# Fitting a minibinder to a cupin barrel

The site poses a problem of mixed chemistry. Its strands and loops place hydrocarbon and aromatic side chains, which favor being covered, beside lysines and other polar groups, which need water or a partner. A binder has to accommodate both. The target is a Cupin 2 conserved barrel domain-containing protein from Hymenobacteraceae, and the binder is a helical minibinder of 82 residues.

Target sequence: MKMNIPEQLEFKDDKPATLQLKNTDKQHTIVIGLKKGQILKKHFSATPALLIVLKGLIAFEMEGTTTQVAALNTFDIPPTIPHEVTGVEESIFLLIKDKA

Starting binder: SIKGVSEDELRELIEEVEAVVRVLVKMEAEGKISEKKLLEMAELHVKSKMNFVENPSEELENFLMKVADEQIEKAMAEEAAQ

Predicted starting complex, target first:
């Protein structure tokens, strides 16, 4: 079934926008939307994840290092390492998480 | 039940918390983190999870913290028995 992410994703003032795309025994895929300056606050997961930027520009901070990730670029997120994501501009990205 | 959280969603959240705790307890048992750090990371995971759920609430957060606390005790006992 076709889904249009911008139509389904509701940006919010008080927290990041989230949308569940796929949830199987092997993986969980979530869409995150950030307004400019919004922060997906520090978090981690038990399993590896892949971050894929669909629109905009984010700043990915992990272990004191900040990496900017633009649309159509990716970042491999290691398990157990806390990280946070800031919208440098209005951004939409995927988080694809392995399941344990 | 918790308002705005389906039974399937709650089960998935519980499973995720339990999986995270198992990893943290193993790291503590291997000397990679302290027990204090383990507790801090478990709390961080639960609190930060509220940024990912559709209907966050204090009730949900408190429930998941109880799940984490119970799983920490269980998993630490299992590690000590090995």
């Amino acid at each position: 079934m076709k889904m249009n992410i911008p139509e389904q994703l509701e940006f919010k003032d008080d927290k990041p926008a989230t949308l569940q795309l796929k949830n199987t025994d092997k993986q969980h895929t979530i869409v995150i939307g950030l307004k400019k300056g919004q922060i997906l606050k520090k978090h981690f997961s038990a399993t590896p994840a892949l971050l894929i930027v669909l629109k905009g520009l984010i700043a990915f901070e992990m272990e004191g290092t900040t990496t900017q990730v633009a649309a159509l670029n990716t970042f491999d997120i290691p398990p157990t390492i806390p990280h946070e994501v800031t919208g440098v501009e209005e951004s939409i990205f995927l988080l694809i998480k392995d399941k344990a | 039940s918790i308002k705005g959280v389906s039974e399937d969603e709650l089960r998935e959240l519980i499973e995720e918390v339990e999986a995270v705790v198992r990893v943290l307890v193993k790291m503590e048992a291997e000397g990679k983190i302290s027990e204090k750090k383990l507790l801090e990371m478990a709390e961080l995971h639960v609190k930060s999870k509220m940024n990912f759920v559709e209907n966050p609430s204090e009730e949900l957060e408190n429930f998941l913290m109880k799940v984490a606390d119970e799983q920490i005790e269980k998993a630490m006992a299992e590690e000590a028995a090995q």

Every structure and outcome here comes from computational prediction, and no binding has been measured. Each variant is made from the working design, meaning the best one so far, and compared with it.

## Variant 1: E12F and F52M

Problem: What happens when binder Glu12, in helix 1, becomes phenylalanine and Phe52, in helix 2, becomes methionine?

Solution: The pair is predicted to be very harmful. In the starting design, Glu12 only grazes target Asn23, while Phe52 rests against target Ile32, Leu40 and His43. The variant has no reliable placement on the target, so its contacts cannot be read and neither mutation can be singled out. Both are dropped.

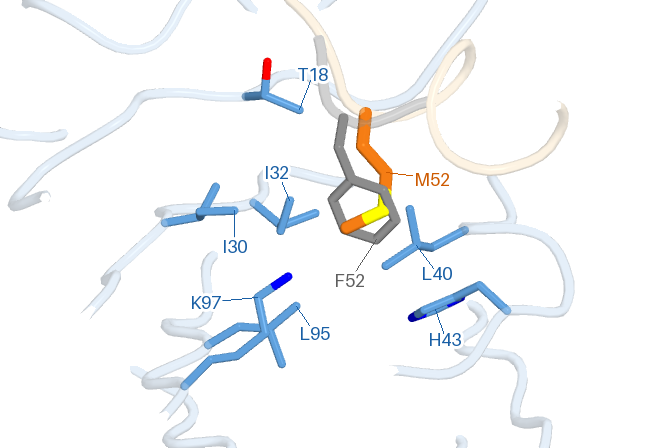
F52M near target Ile32, Leu40 and His43, with the old side chain in gray, the new one in orange and target residues in blue. Only one of the repeated predictions is pictured each time, with dashes for its possible hydrogen bonds; a bond that most other predictions lack is treated as absent in the text.

## Variant 2: S48T

Problem: How does threonine fare in place of Ser48, in binder helix 2?

Solution: The modelled interaction gets much weaker. Both side chains lie against target His43, but in the variant binder Leu44 loses touch with target Lys42 and Pro82. Threonine's extra methyl group may crowd a close approach and shift the helix. Serine stays.

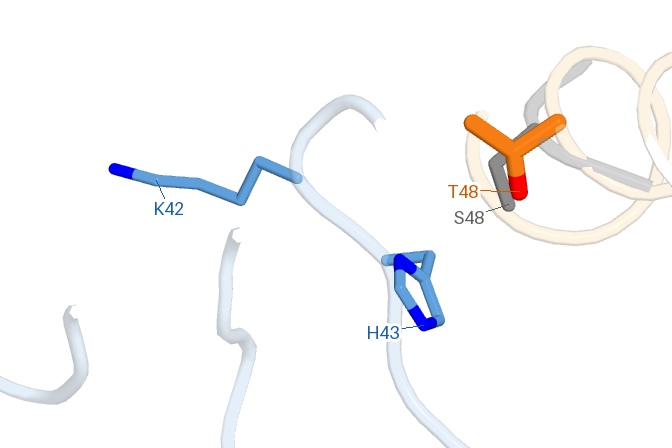
S48T with target Lys42 and His43.

## Variant 3: A19V

Problem: What does valine do in place of Ala19, in binder helix 1?

Solution: It is predicted to be helpful. Alanine and valine alike only brush target Ala46 and Ala100, so the contacts do not explain the gain. A larger nonpolar group might fill space at the rim or steady the binder itself. A19V enters the working design.

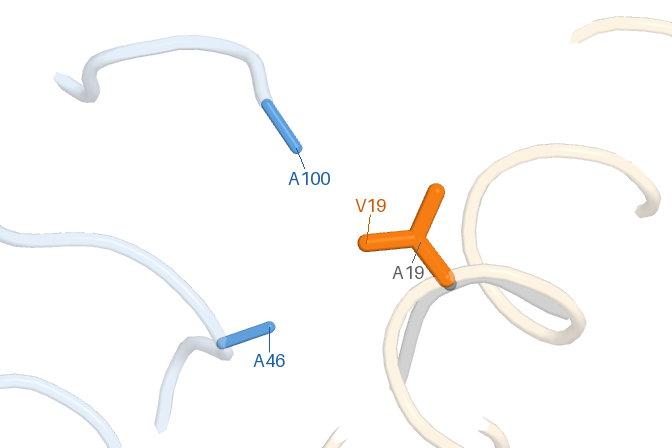
A19V beside target Ala46 and Ala100.

## Variant 4: F52M

Problem: What is the effect of changing binder Phe52 to methionine by itself?

Solution: The modelled interaction weakens. Methionine keeps the contacts with target Leu40 and His43 but loses Ile32, although the backbone of binder Glu54 gains a hydrogen bond to target Lys15. A slim, flexible chain probably covers this largely nonpolar patch less well than a flat ring. Phe52 is retained.

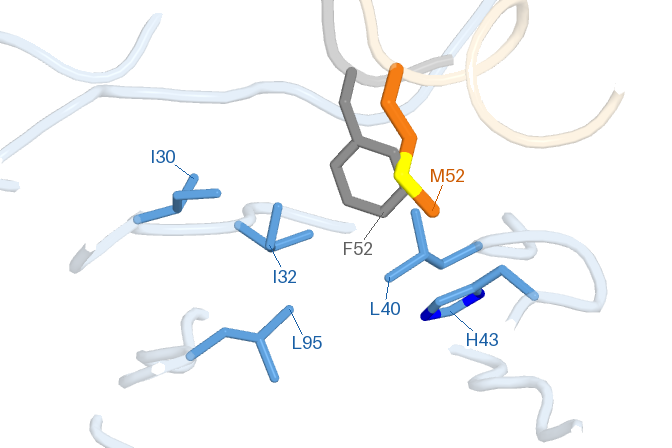
F52M among target Ile30, Ile32, Leu40, His43 and Leu95.

## Variant 5: M27F

Problem: How does the design respond to phenylalanine at Met27, in binder helix 1?

Solution: The prediction is a large loss. Either residue sits against target Thr80, so no missing contact accounts for it. Perhaps methionine can bend to follow this loop in a way that a rigid ring cannot. The mutation is set aside.

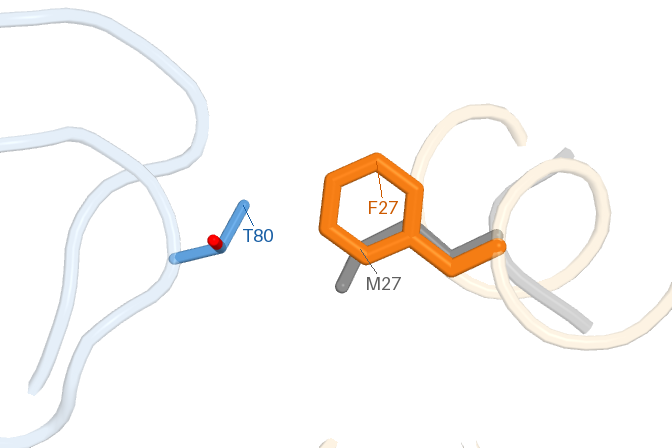
M27F next to target Thr80.

## Variant 6: E12T

Problem: What follows from replacing binder Glu12 with threonine?

Solution: This mutation is predicted to be harmful. In the working design Glu12 now hydrogen-bonds to target Asn23, and threonine does too. The variant also gains a hydrogen bond from the backbone of binder Val53 to target Lys15. These contacts leave the loss unexplained, though glutamate's reach or charge may matter. Glu12 remains.

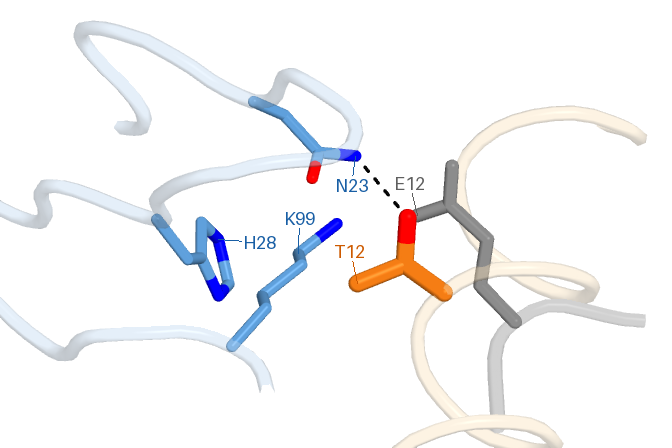
E12T with target Asn23, His28 and Lys99.

## Variant 7: M41A and L44T

Problem: What if two residues in binder helix 2 shrink, Met41 to alanine and Leu44 to threonine?

Solution: Together they are predicted to do severe harm. Both original side chains lean on target Phe44, and binder Leu44 also meets target Lys42 and Pro82. Afterwards the model cannot position the binder with confidence. Removing so much nonpolar surface around the target's ring is a plausible cause, but each mutation's share is unknown. Neither is kept.

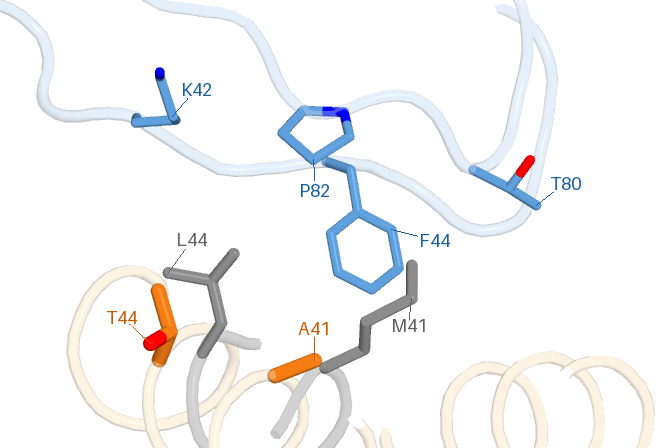
L44T and M41A near target Lys42, Phe44, Thr80 and Pro82.

## Variant 8: P56K

Problem: What does lysine do at Pro56, in a loop of the binder?

Solution: A weaker interaction is predicted. Proline makes glancing contact with target Lys15, whereas lysine finds no lasting partner. The change may loosen a loop that proline stiffens, and it adds positive charge near a target lysine. Proline stays.

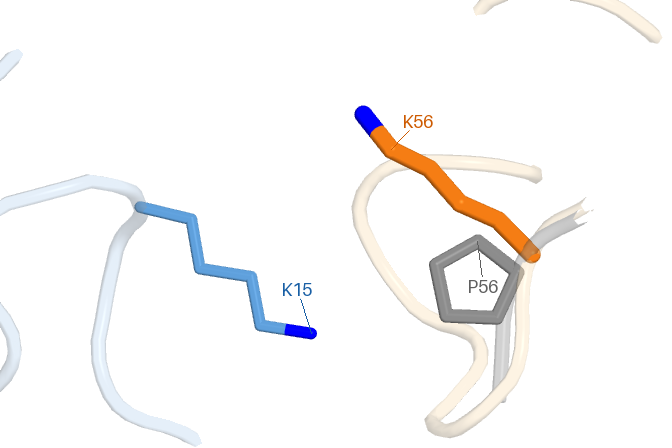
P56K near target Lys15.

## Variant 9: M27Q and M41H

Problem: How does the binder fare with two polar replacements, glutamine for Met27 and histidine for Met41?

Solution: The modelled interaction becomes far weaker. Gln27 keeps methionine's contact with target Thr80 and adds a hydrogen bond to it. His41 stays against target Phe44 and also reaches Pro82. The cost of taking polar groups out of water may outweigh these additions, though the pair does not reveal which mutation is responsible. Both methionines remain.

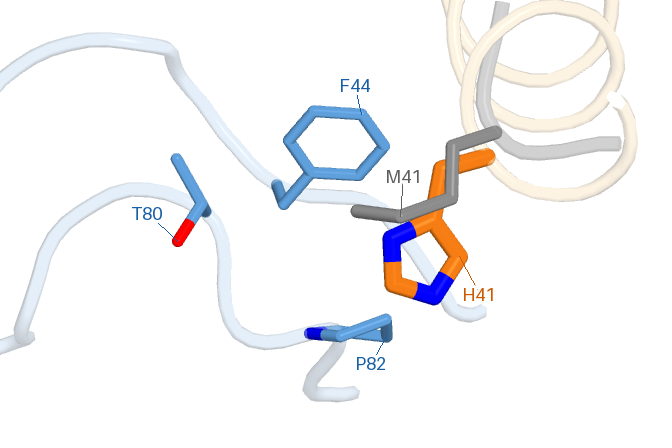
M41H with target Phe44, Thr80 and Pro82.

## Variant 10: L44V

Problem: What happens when binder Leu44 becomes valine, also nonpolar but one carbon shorter?

Solution: L44V is predicted to be strongly harmful. Leucine spans target Lys42, Phe44 and Pro82, while valine reaches only Phe44. Being nonpolar is apparently not enough without the length, and valine also tends to suit helices less well. Leucine is kept.

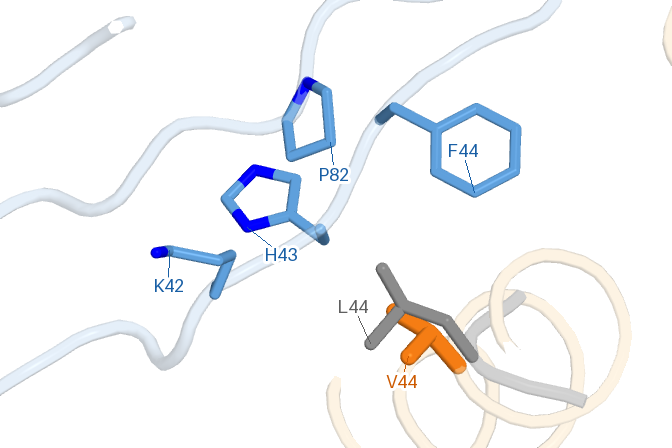
L44V facing target Lys42, His43, Phe44 and Pro82.

## Variant 11: F52V

Problem: What is the result of putting valine at binder Phe52?

Solution: Predicted binding weakens. The ring's contacts with target Ile32, Leu40 and His43 give way to faint ones with Thr18 and Leu40. Nearby, the backbones of binder Val53 and Glu54 gain hydrogen bonds to target Lys15, and Glu54 forms a salt bridge with target Lys12. These polar gains seem not to repay the lost nonpolar cover, and the working design is unchanged.

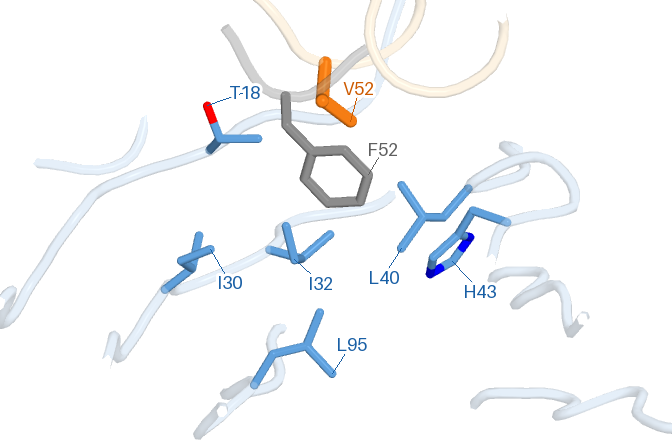
F52V with target Thr18, Ile32, Leu40 and His43 among its neighbors.

## Variant 12: M41Q

Problem: How does glutamine, similar in length to methionine, perform at binder Met41?

Solution: The modelled interaction weakens sharply. Glutamine still touches target Phe44 and adds a hydrogen bond to the backbone of target Thr80. An amide gives up bonds to water when it is covered, so it is probably a poorer neighbor for the ring than methionine's thioether. The variant is discarded.

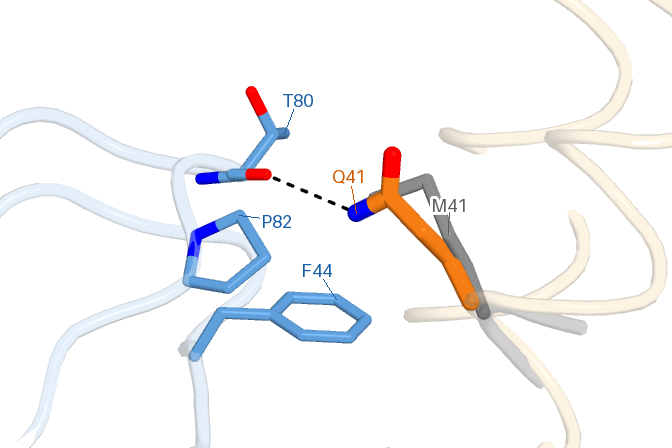
M41Q beside target Phe44, Thr80 and Pro82.

## Variant 13: M41W

Problem: And what does tryptophan do at binder Met41?

Solution: It too is predicted to be very harmful. The indole keeps the contact with target Phe44 and extends to Pro82, but its bulk may not fit comfortably. Taken with glutamine, this suggests that the position needs a side chain both nonpolar and slender. Met41 stays.

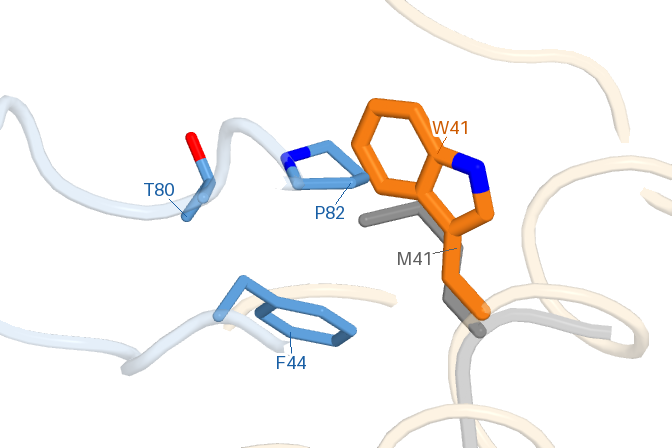
M41W with target Phe44, Thr80 and Pro82.

## Variant 14: H45F and S48G

Problem: What comes of changing His45 to phenylalanine and Ser48 to glycine, both in binder helix 2?

Solution: The modelled interaction gets stronger. Phe45 lies against target Phe44, as histidine did, but offers a wholly nonpolar ring. Where serine pressed on target His43, glycine only skims Lys42 and His43. Binder Asn51 now settles against target Leu40 and Lys41 and hydrogen-bonds to the Lys41 backbone.

Removing the serine side chain may let the helix lie closer, which would fit the loss seen with threonine. Neither mutation is tested alone, so the credit belongs to the pair, and both join the working design.

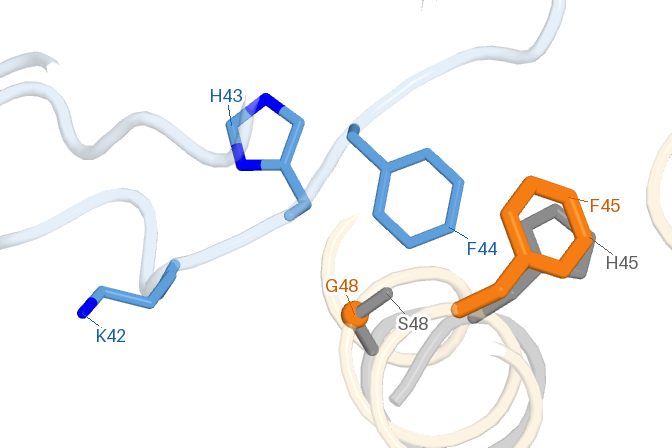
S48G and H45F with target Lys42, His43 and Phe44.

## Variant 15: L44Y

Problem: What is the effect of tyrosine at binder Leu44?

Solution: The model predicts a much weaker interaction. Tyrosine touches the same target residues as leucine, Lys42, Phe44 and Pro82, so the contacts alone give no reason. With valine also faring badly, the space seems to suit leucine's intermediate size and shape. Leu44 is retained.

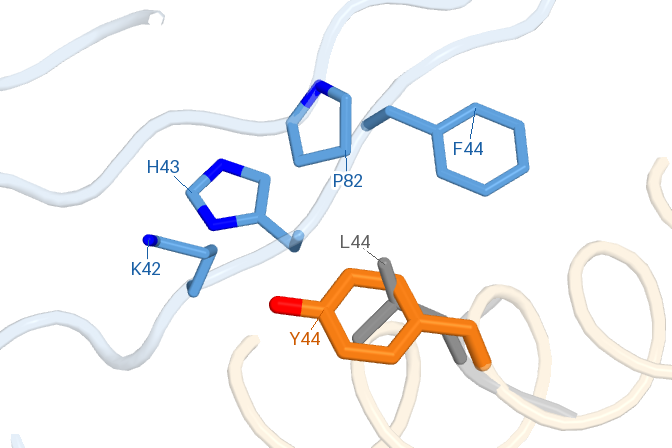
L44Y against target Lys42, His43, Phe44 and Pro82.

## Variant 16: G48P and F52W

Problem: What happens when binder Gly48 becomes proline and Phe52 becomes tryptophan?

Solution: The combination is predicted to be highly harmful. Proline presses on target His43, which glycine only skimmed. Tryptophan keeps the contacts that Phe52 now makes with target Ile32, Leu40, His43 and Leu95, and adds Ile30. Binder Asn51 loses its contact with target Leu40 and its hydrogen bond to the Lys41 backbone. Binder Lys49 moves away from the like charge of target Lys97, but this does not rescue the variant.

Proline may kink the helix, or either larger residue may lift it off the surface. The two effects cannot be separated, and neither mutation is kept.

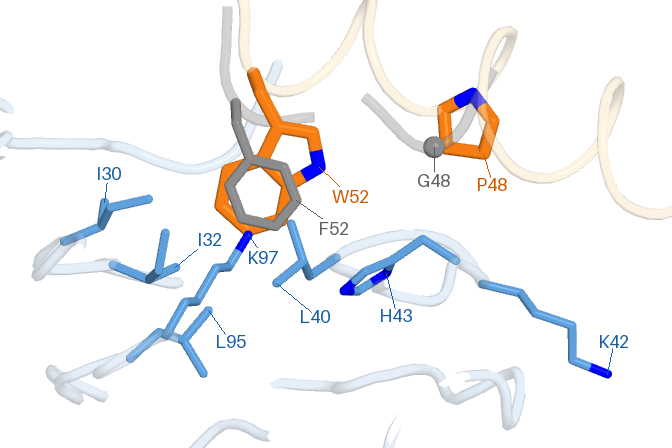
F52W and G48P with target Ile30, Ile32, Leu40, His43 and Leu95 among the surrounding residues.

## The resulting design

The best design overall is variant 14, which carries A19V, H45F and S48G. It is predicted to improve on the start, and its interface is modelled with confidence.

Final binder: SIKGVSEDELRELIEEVEVVVRVLVKMEAEGKISEKKLLEMAELFVKGKMNFVENPSEELENFLMKVADEQIEKAMAEEAAQ

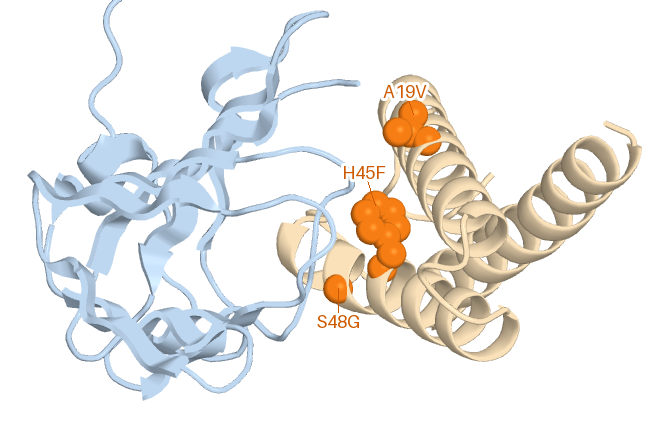
The final complex, with the target in pale blue, the binder in pale orange and the side chains that differ from the start as orange spheres.

## What this target wants from a binder

The predictions favor close nonpolar cover around target Phe44, supplied by binder Val20, Met41, Leu44 and Phe45. Shape matters here: methionine is preferred at 41, and leucine at 44, where it also reaches target Lys42 and Pro82. Binder Met27 suits target Thr80, and valine is favored over alanine at binder position 19 on the rim.

The other main anchor is binder Phe52, whose ring covers target Ile32, Leu40, His43 and Leu95 and fares better than methionine or valine. Between these anchors, the predictions favor minimal bulk at binder position 48, with glycine supported in combination with Phe45.

Polar contacts border the patches. Binder Glu12 bonds to target Asn23, Asn51 to the backbone of target Lys41, and the backbones of Val53 and Glu54 to target Lys15. In the binder's loop, proline is preferred to lysine at 56.

The predictions argue against larger rings at binder positions 27, 41 and 44, smaller side chains at 44 and 52, and added bulk at 48. They also discourage giving up a well-fitted nonpolar side chain for a hydrogen bond, since several variants gain contacts and are still predicted to bind more weakly.